Swapping side chains on a minibinder against an N-acetyltransferase

An arginine stands on a helix of the target, an N-acetyltransferase from Actinomycetes, with a glutamate about one turn away on either side. Beside this charged stretch lie a leucine and a strand with an available backbone edge. A 66-residue minibinder was modelled against this site.

Target sequence: MTAVPLIGIRPARDDELAVVAALRWRWVAEKDGLPHRNRDEFVREFADWARAHAETHRCLVAVRDERVLGMAFLALTPRVPTPHDFSRICGDVQCVYVVPEARDSGVGGLLIEATLRLAAELGLERVTVHSSDRAIPAYLRHGFSVSKNLLQSELRIAVDVPANRTYS

Starting binder: MTEEEIRARARRLLPVVLREIRRILGSPFRVKEVQLRESPDGSPWYLIVWIRHEGDPIVKMRRLNQ

Computed backbone of the complex, before any changes:
């Protein structure tokens, strides 16, 4: 019997973090064109970063035929305690990406859902995401909703002010 | 393909999918949930199996129709 390939979603292994880094590079290249830095150096630095932050930035991979097709990160943020709970943690979904050749195959939605189930397993109080316009319908289908009470402010870099010499 | 036909196909394929998962993982796992899911555009349909294996939550997905 010829096996029909299964797509699986699971925690990334340590030895897969370089492949995950390559997916991050590919995504940026698709969106913004080739970055102006060395790719191999980025891949090493990203994999080192992901390894060092494995406890606070949980990585899931989507796999088919031993090939990583996609990834998602769940970032964890401790919250200020209440009298009722010193273990409050919230999550933020970051970097949900599926390779173009596997898009429209249900993998993206399953990554979102798997990430929310991981969040529930970890006891997270809330999960947020800052989504592209294109991805919003997928997040809404898979357990996210718009909240009027969750606000953001875009911060601009201030122009440096020359040092005042009157005190010298 | 009708919803009834999709369900029948899912029932036939579930044992096959579970045997394949067992073969891939090499050790026992627990099934937490089985879902039959329609794509937003109506096709294809997917068989989705949520499992726990050695403490890890894992999901497997199999396409049911073209």

All structures and outcomes here were computed, and none was tested by experiment.

In the starting model, the binder's third strand paired with the target's strand, through backbone hydrogen bonds from V59 to target I9 and from M61 to target I7. Binder I48 and W50 lay against target L110, while binder E33, R37 and R52 formed salt bridges with target R117, E113 and E121, respectively. Each step made one swap in the incumbent, the best design so far, and was judged against it.

The first swap was V59→T. Besides its backbone bond, the valine leaned on target I9 and L110. The variant was predicted to bind far more weakly, and the model could not place it reliably. Threonine has nearly the shape of valine but trades a methyl for a hydroxyl, which was probably costly between greasy side chains.

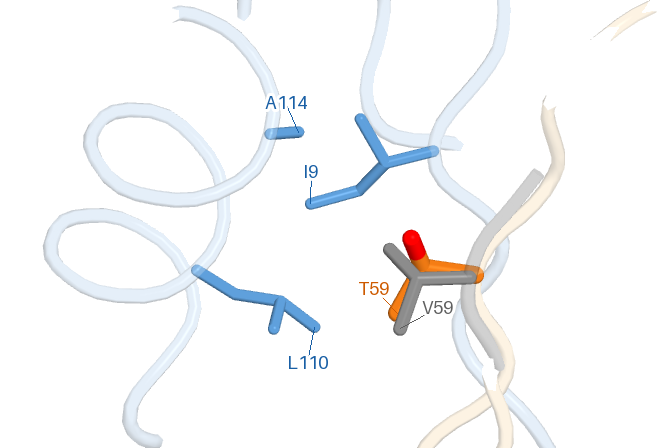
V59→T beside target I9, L110 and A114, with the old side chain in gray, the new one in orange and target residues in blue. Only one of the repeated predictions is pictured each time, with dashes for its possible hydrogen bonds; some don't hold up in repeat predictions, and the text doesn't count them.

Next came E33→Y, replacing the first-strand glutamate that paired with target R117. This was predicted to be very harmful, and no dependable arrangement of the complex emerged. Tyrosine can lie against an arginine, but it cannot supply a negative charge, so the missing salt bridge was a likely cause.

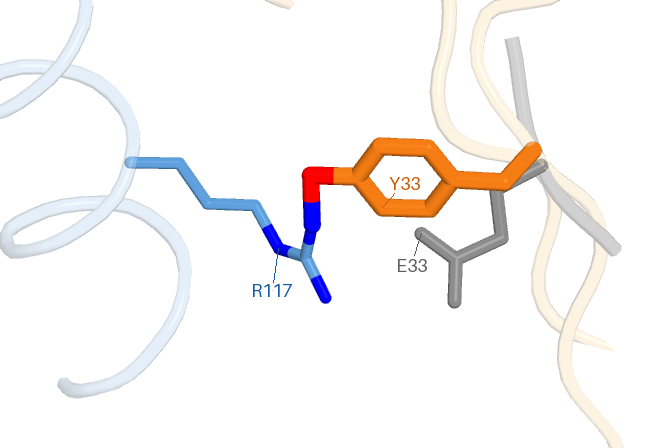
E33→Y with target R117.

On the same strand, Q35→L replaced a glutamine that only grazed target R117. Binding was predicted to weaken sharply, with the binder's placement left uncertain. So slight an original contact did not explain this, though a greasy side chain may have been unwelcome among the charges nearby.

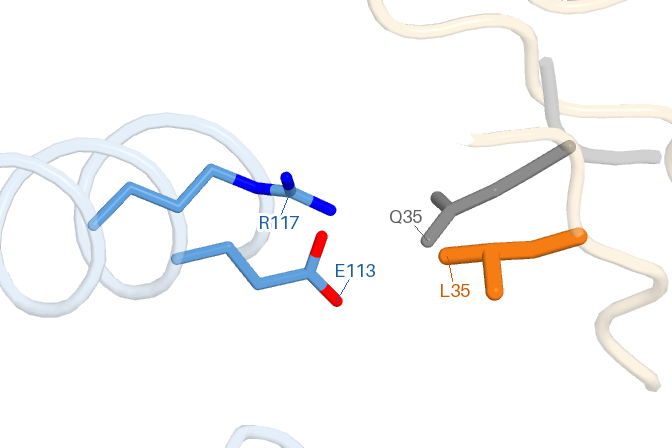
Q35→L near target E113 and R117.

P40→R changed a loop proline that rested against target R141. The swap was predicted to be harmless, but brought no gain. The new arginine still touched R141, putting like charges close together, and binder R63 picked up a contact with target V4. An exposed loop could plausibly accommodate the repulsion.

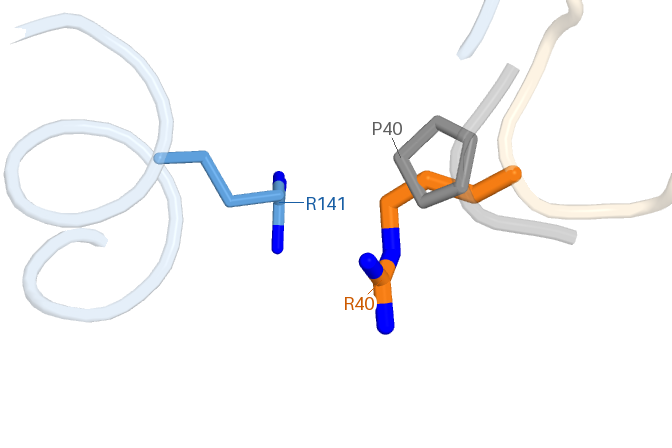
P40→R with target R141.

With Q35→D, the glutamine at the fringe of target R117 became an aspartate. Predicted binding stayed about the same. The aspartate found no lasting partner, and binder M61 lost touch with target V107. Taken with the leucine result, this suggested that position 35 suited a polar residue even without a firm contact.

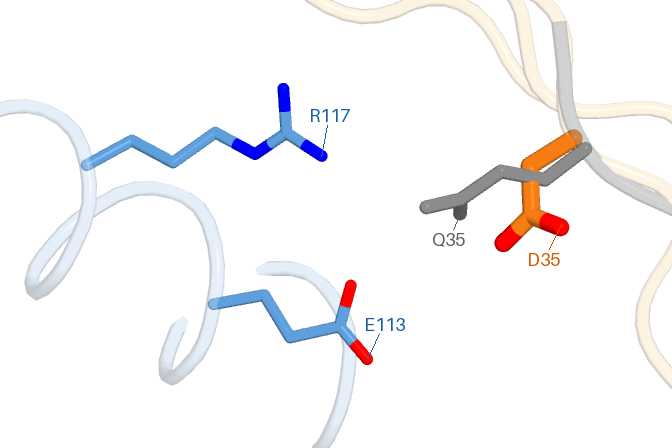
Q35→D near target E113 and R117.

Y46→T altered the second strand, where the tyrosine lay against target S105 and hydrogen-bonded to its backbone. The design was predicted to bind much more weakly and had no trustworthy position on the target. Threonine also carries a hydroxyl, but presumably lacked the reach to deliver it or to cover the surface that the ring had covered.

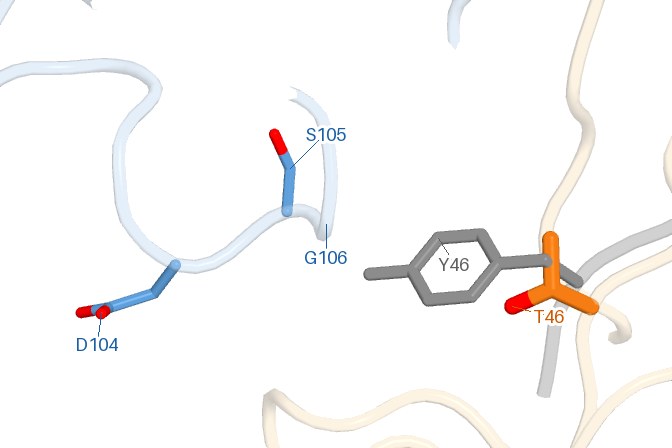
Y46→T beside target D104, S105 and G106.

In the binder's first helix, V17→Y replaced a valine that just brushed target L6. The swap was predicted to weaken binding greatly, and the model settled on no reliable complex. The contacts offered little explanation. Perhaps the large ring crowded the binder's own fold or the approach to L6.

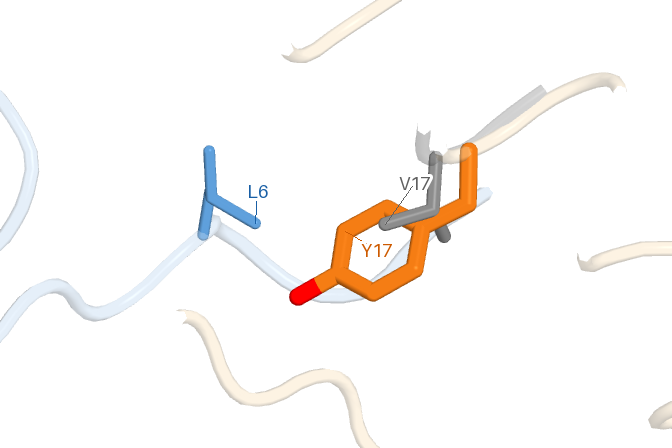
V17→Y with target L6.

P40→A put a small side chain in place of the proline next to target R141. The variant was predicted to bind about as tightly as the incumbent, which was still the starting design. Alanine made no persistent target contact, and the touch between binder M61 and target V107 dropped out. With both arginine and alanine tolerated, this position appeared to contribute little.

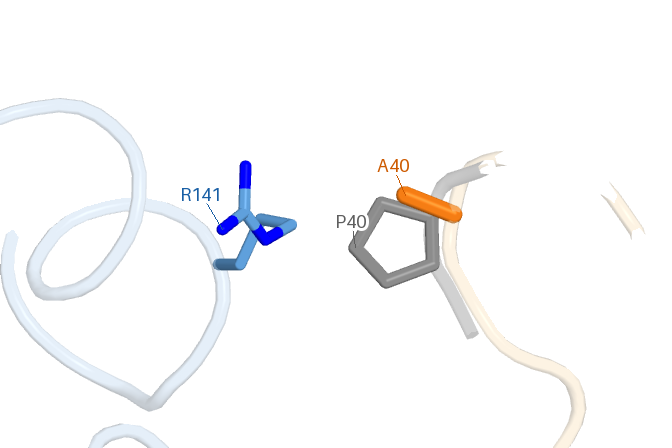
P40→A with target R141.

P57→L changed a third-strand proline that made only glancing contact with target I9 and P11. This design was predicted to bind far more tightly, and it became the incumbent. Leucine settled against target R117 and E121, while the contacts of binder P40 with target R141 and binder R62 with target V4 disappeared. Charged side chains have hydrocarbon stems, and covering those probably helped. Removing proline may also have let the strand adopt a more regular shape.

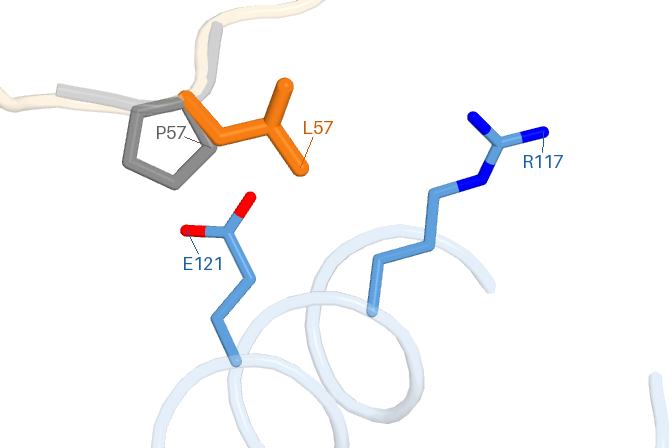
P57→L with target R117 and E121.

Working from the L57 design, R12→L replaced a first-helix arginine that had no regular contact with the target. It was predicted to be neither helpful nor harmful and was not kept. Leucine made no consistent contact either, so the position seemed to lie outside the working interface.

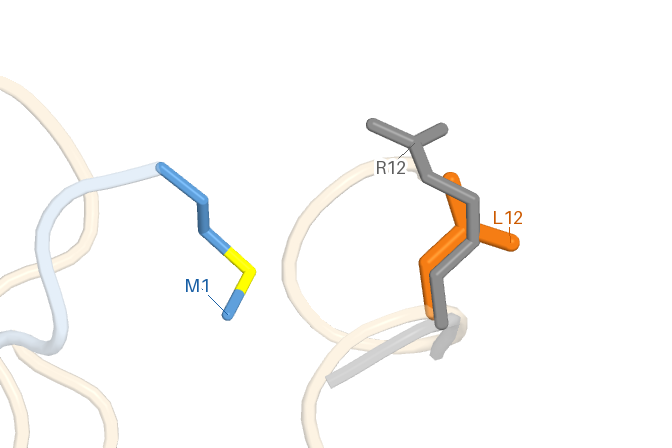
R12→L with target M1.

M61→V shortened the methionine that, in this incumbent, bonded to the backbone of target I7 and nestled against I7 and L110. A large loss of binding was predicted, and the binder could no longer be placed with confidence. Valine is hydrophobic and suits strands, but it was probably too short to fill the space that the flexible methionine reached.

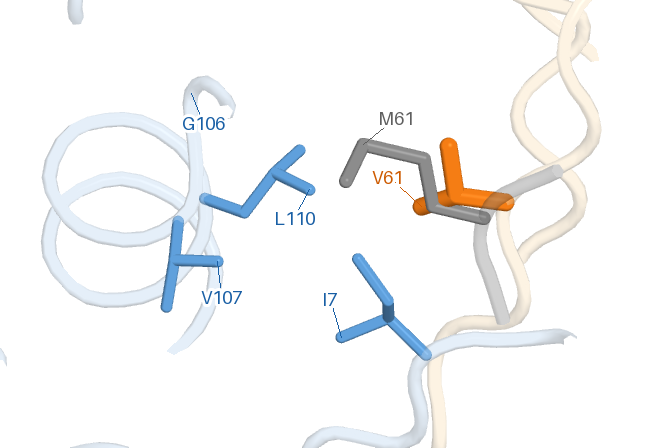
M61→V among target I7, G106, V107 and L110.

The step I58→Q replaced a third-strand isoleucine lying against target R10. It was predicted to strengthen binding, and the design carrying L57 and Q58 took over as incumbent. Glutamine lay against the same arginine, so the contacts alone did not account for the gain. A polar side chain may simply have been better suited to a charged neighbour and the surrounding water.

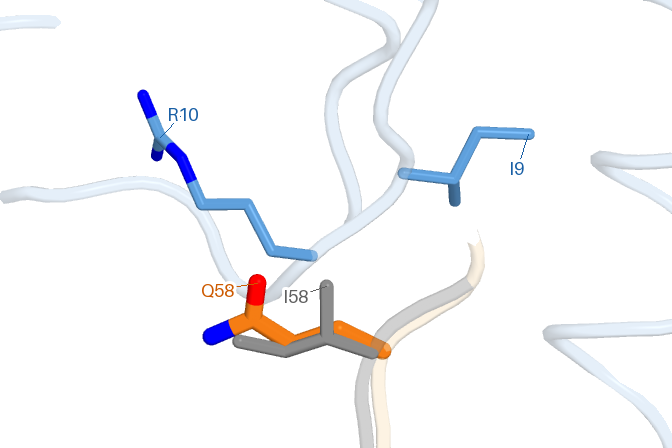
I58→Q beside target I9 and R10.

M61→H was then tried where the methionine held its backbone bond to target I7 and now touched I7, G106, V107 and L110. The swap was predicted to be severely harmful. Histidine kept the backbone bond and the contacts with I7 and L110, and even touched target S105 and hydrogen-bonded to its backbone. However, it no longer met G106 or V107, and binder V59 lost contact with L110. As with valine, a poorer fit to this hydrophobic spot was the likely problem, and a new hydrogen bond did not make up for it.

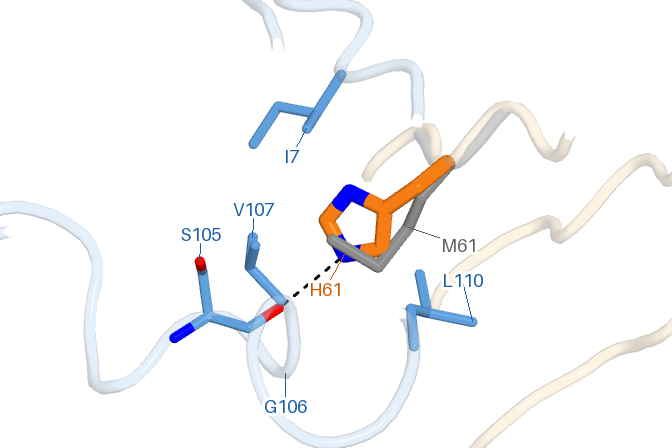
M61→H among target I7, S105, G106, V107 and L110.

E33→K reversed the charge of the glutamate bridging to target R117. The resulting design was predicted to bind far more weakly. Lysine held no stable contact with the target, and binder R62 came away from target L6. The swap removed an attraction and probably added repulsion from the arginine.

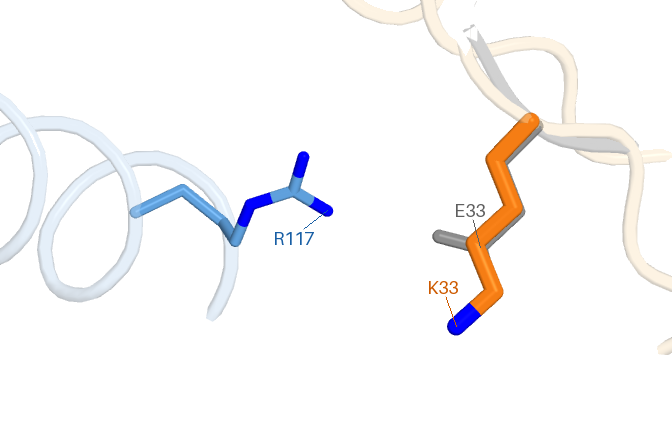
E33→K with target R117.

In the first helix, E20→M replaced a glutamate resting on target L6. The prediction was essentially unchanged, so the incumbent stayed. Methionine rested on the same leucine. The glutamate's stem may already have provided what this contact needed, leaving little to gain from a greasier residue.

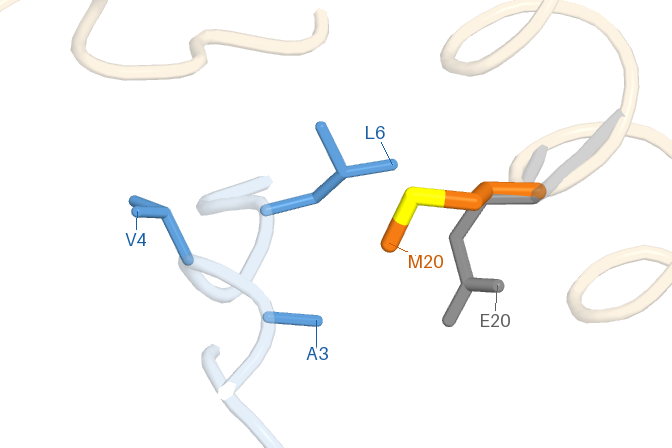
E20→M near target A3, V4 and L6.

E33→N exchanged the salt-bridge partner of target R117 for a shorter, neutral side chain. This was predicted to weaken binding, though less drastically than tyrosine or lysine had. Asparagine only skimmed R117. All three replacements gave up the negative charge and all fared worse, which pointed to the salt bridge as the feature that mattered.

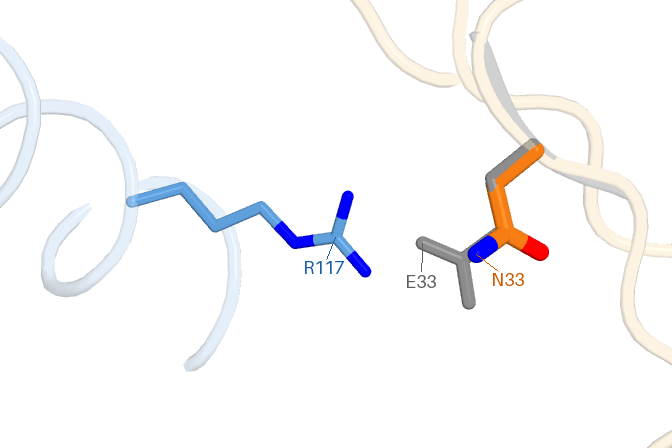
E33→N with target R117.

K60→Y changed a third-strand lysine that lightly touched target I7 and G8. The variant was predicted to bind more tightly and became the incumbent. Tyrosine lay against target L6 and G8. Glycine has no side chain, so the flat ring probably found room to cover the backbone there while also meeting the leucine.

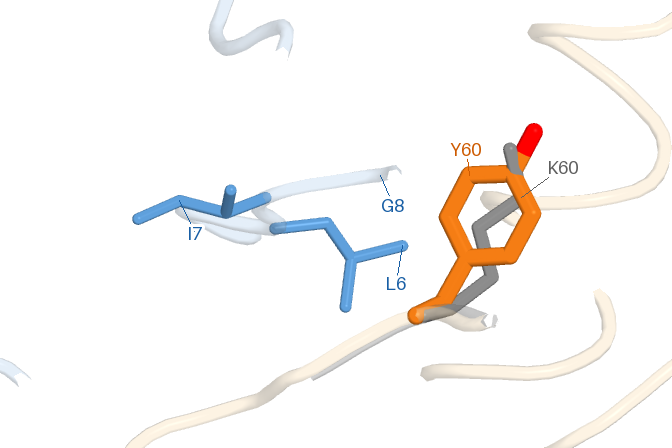
K60→Y beside target L6, I7 and G8.

The best design overall carried P57→L, I58→Q and K60→Y, all on the third strand. It was predicted to bind far more tightly than the starting design, and its interface was modelled with confidence.

Final binder: MTEEEIRARARRLLPVVLREIRRILGSPFRVKEVQLRESPDGSPWYLIVWIRHEGDLQVYMRRLNQ

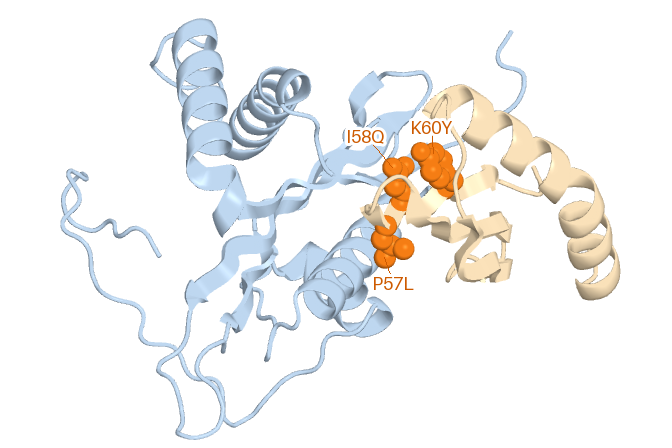
The whole final complex, with the target in pale blue, the binder in pale orange and the side chains that differ from the start as orange spheres.

For this target, the predictions favor a binder strand that pairs with the backbone of target I7 and I9 and matches each side chain to its surroundings. Binder positions 59 and 61 did best with valine and methionine, hydrophobic residues that reach target L110. Around them, the predictions favor leucine at 57 against the stems of target R117 and E121, polar glutamine at 58 beside target R10, and an aromatic ring at 60 over target L6 and G8.

Beyond that strand, they favor glutamate at binder position 33 to pair with target R117, tyrosine at 46 to reach target S105, and a polar residue at 35. Binder I48, W50, R37 and R52 kept contacts with the target's helix, but they were never swapped, so their importance was untested. Positions 12, 20 and 40 tolerated the changes tried. The predictions argue against losing the negative charge at 33, putting a hydroxyl at 59, using a short or polar side chain at 61, shortening 46, or placing leucine at 35 or a bulky ring at 17.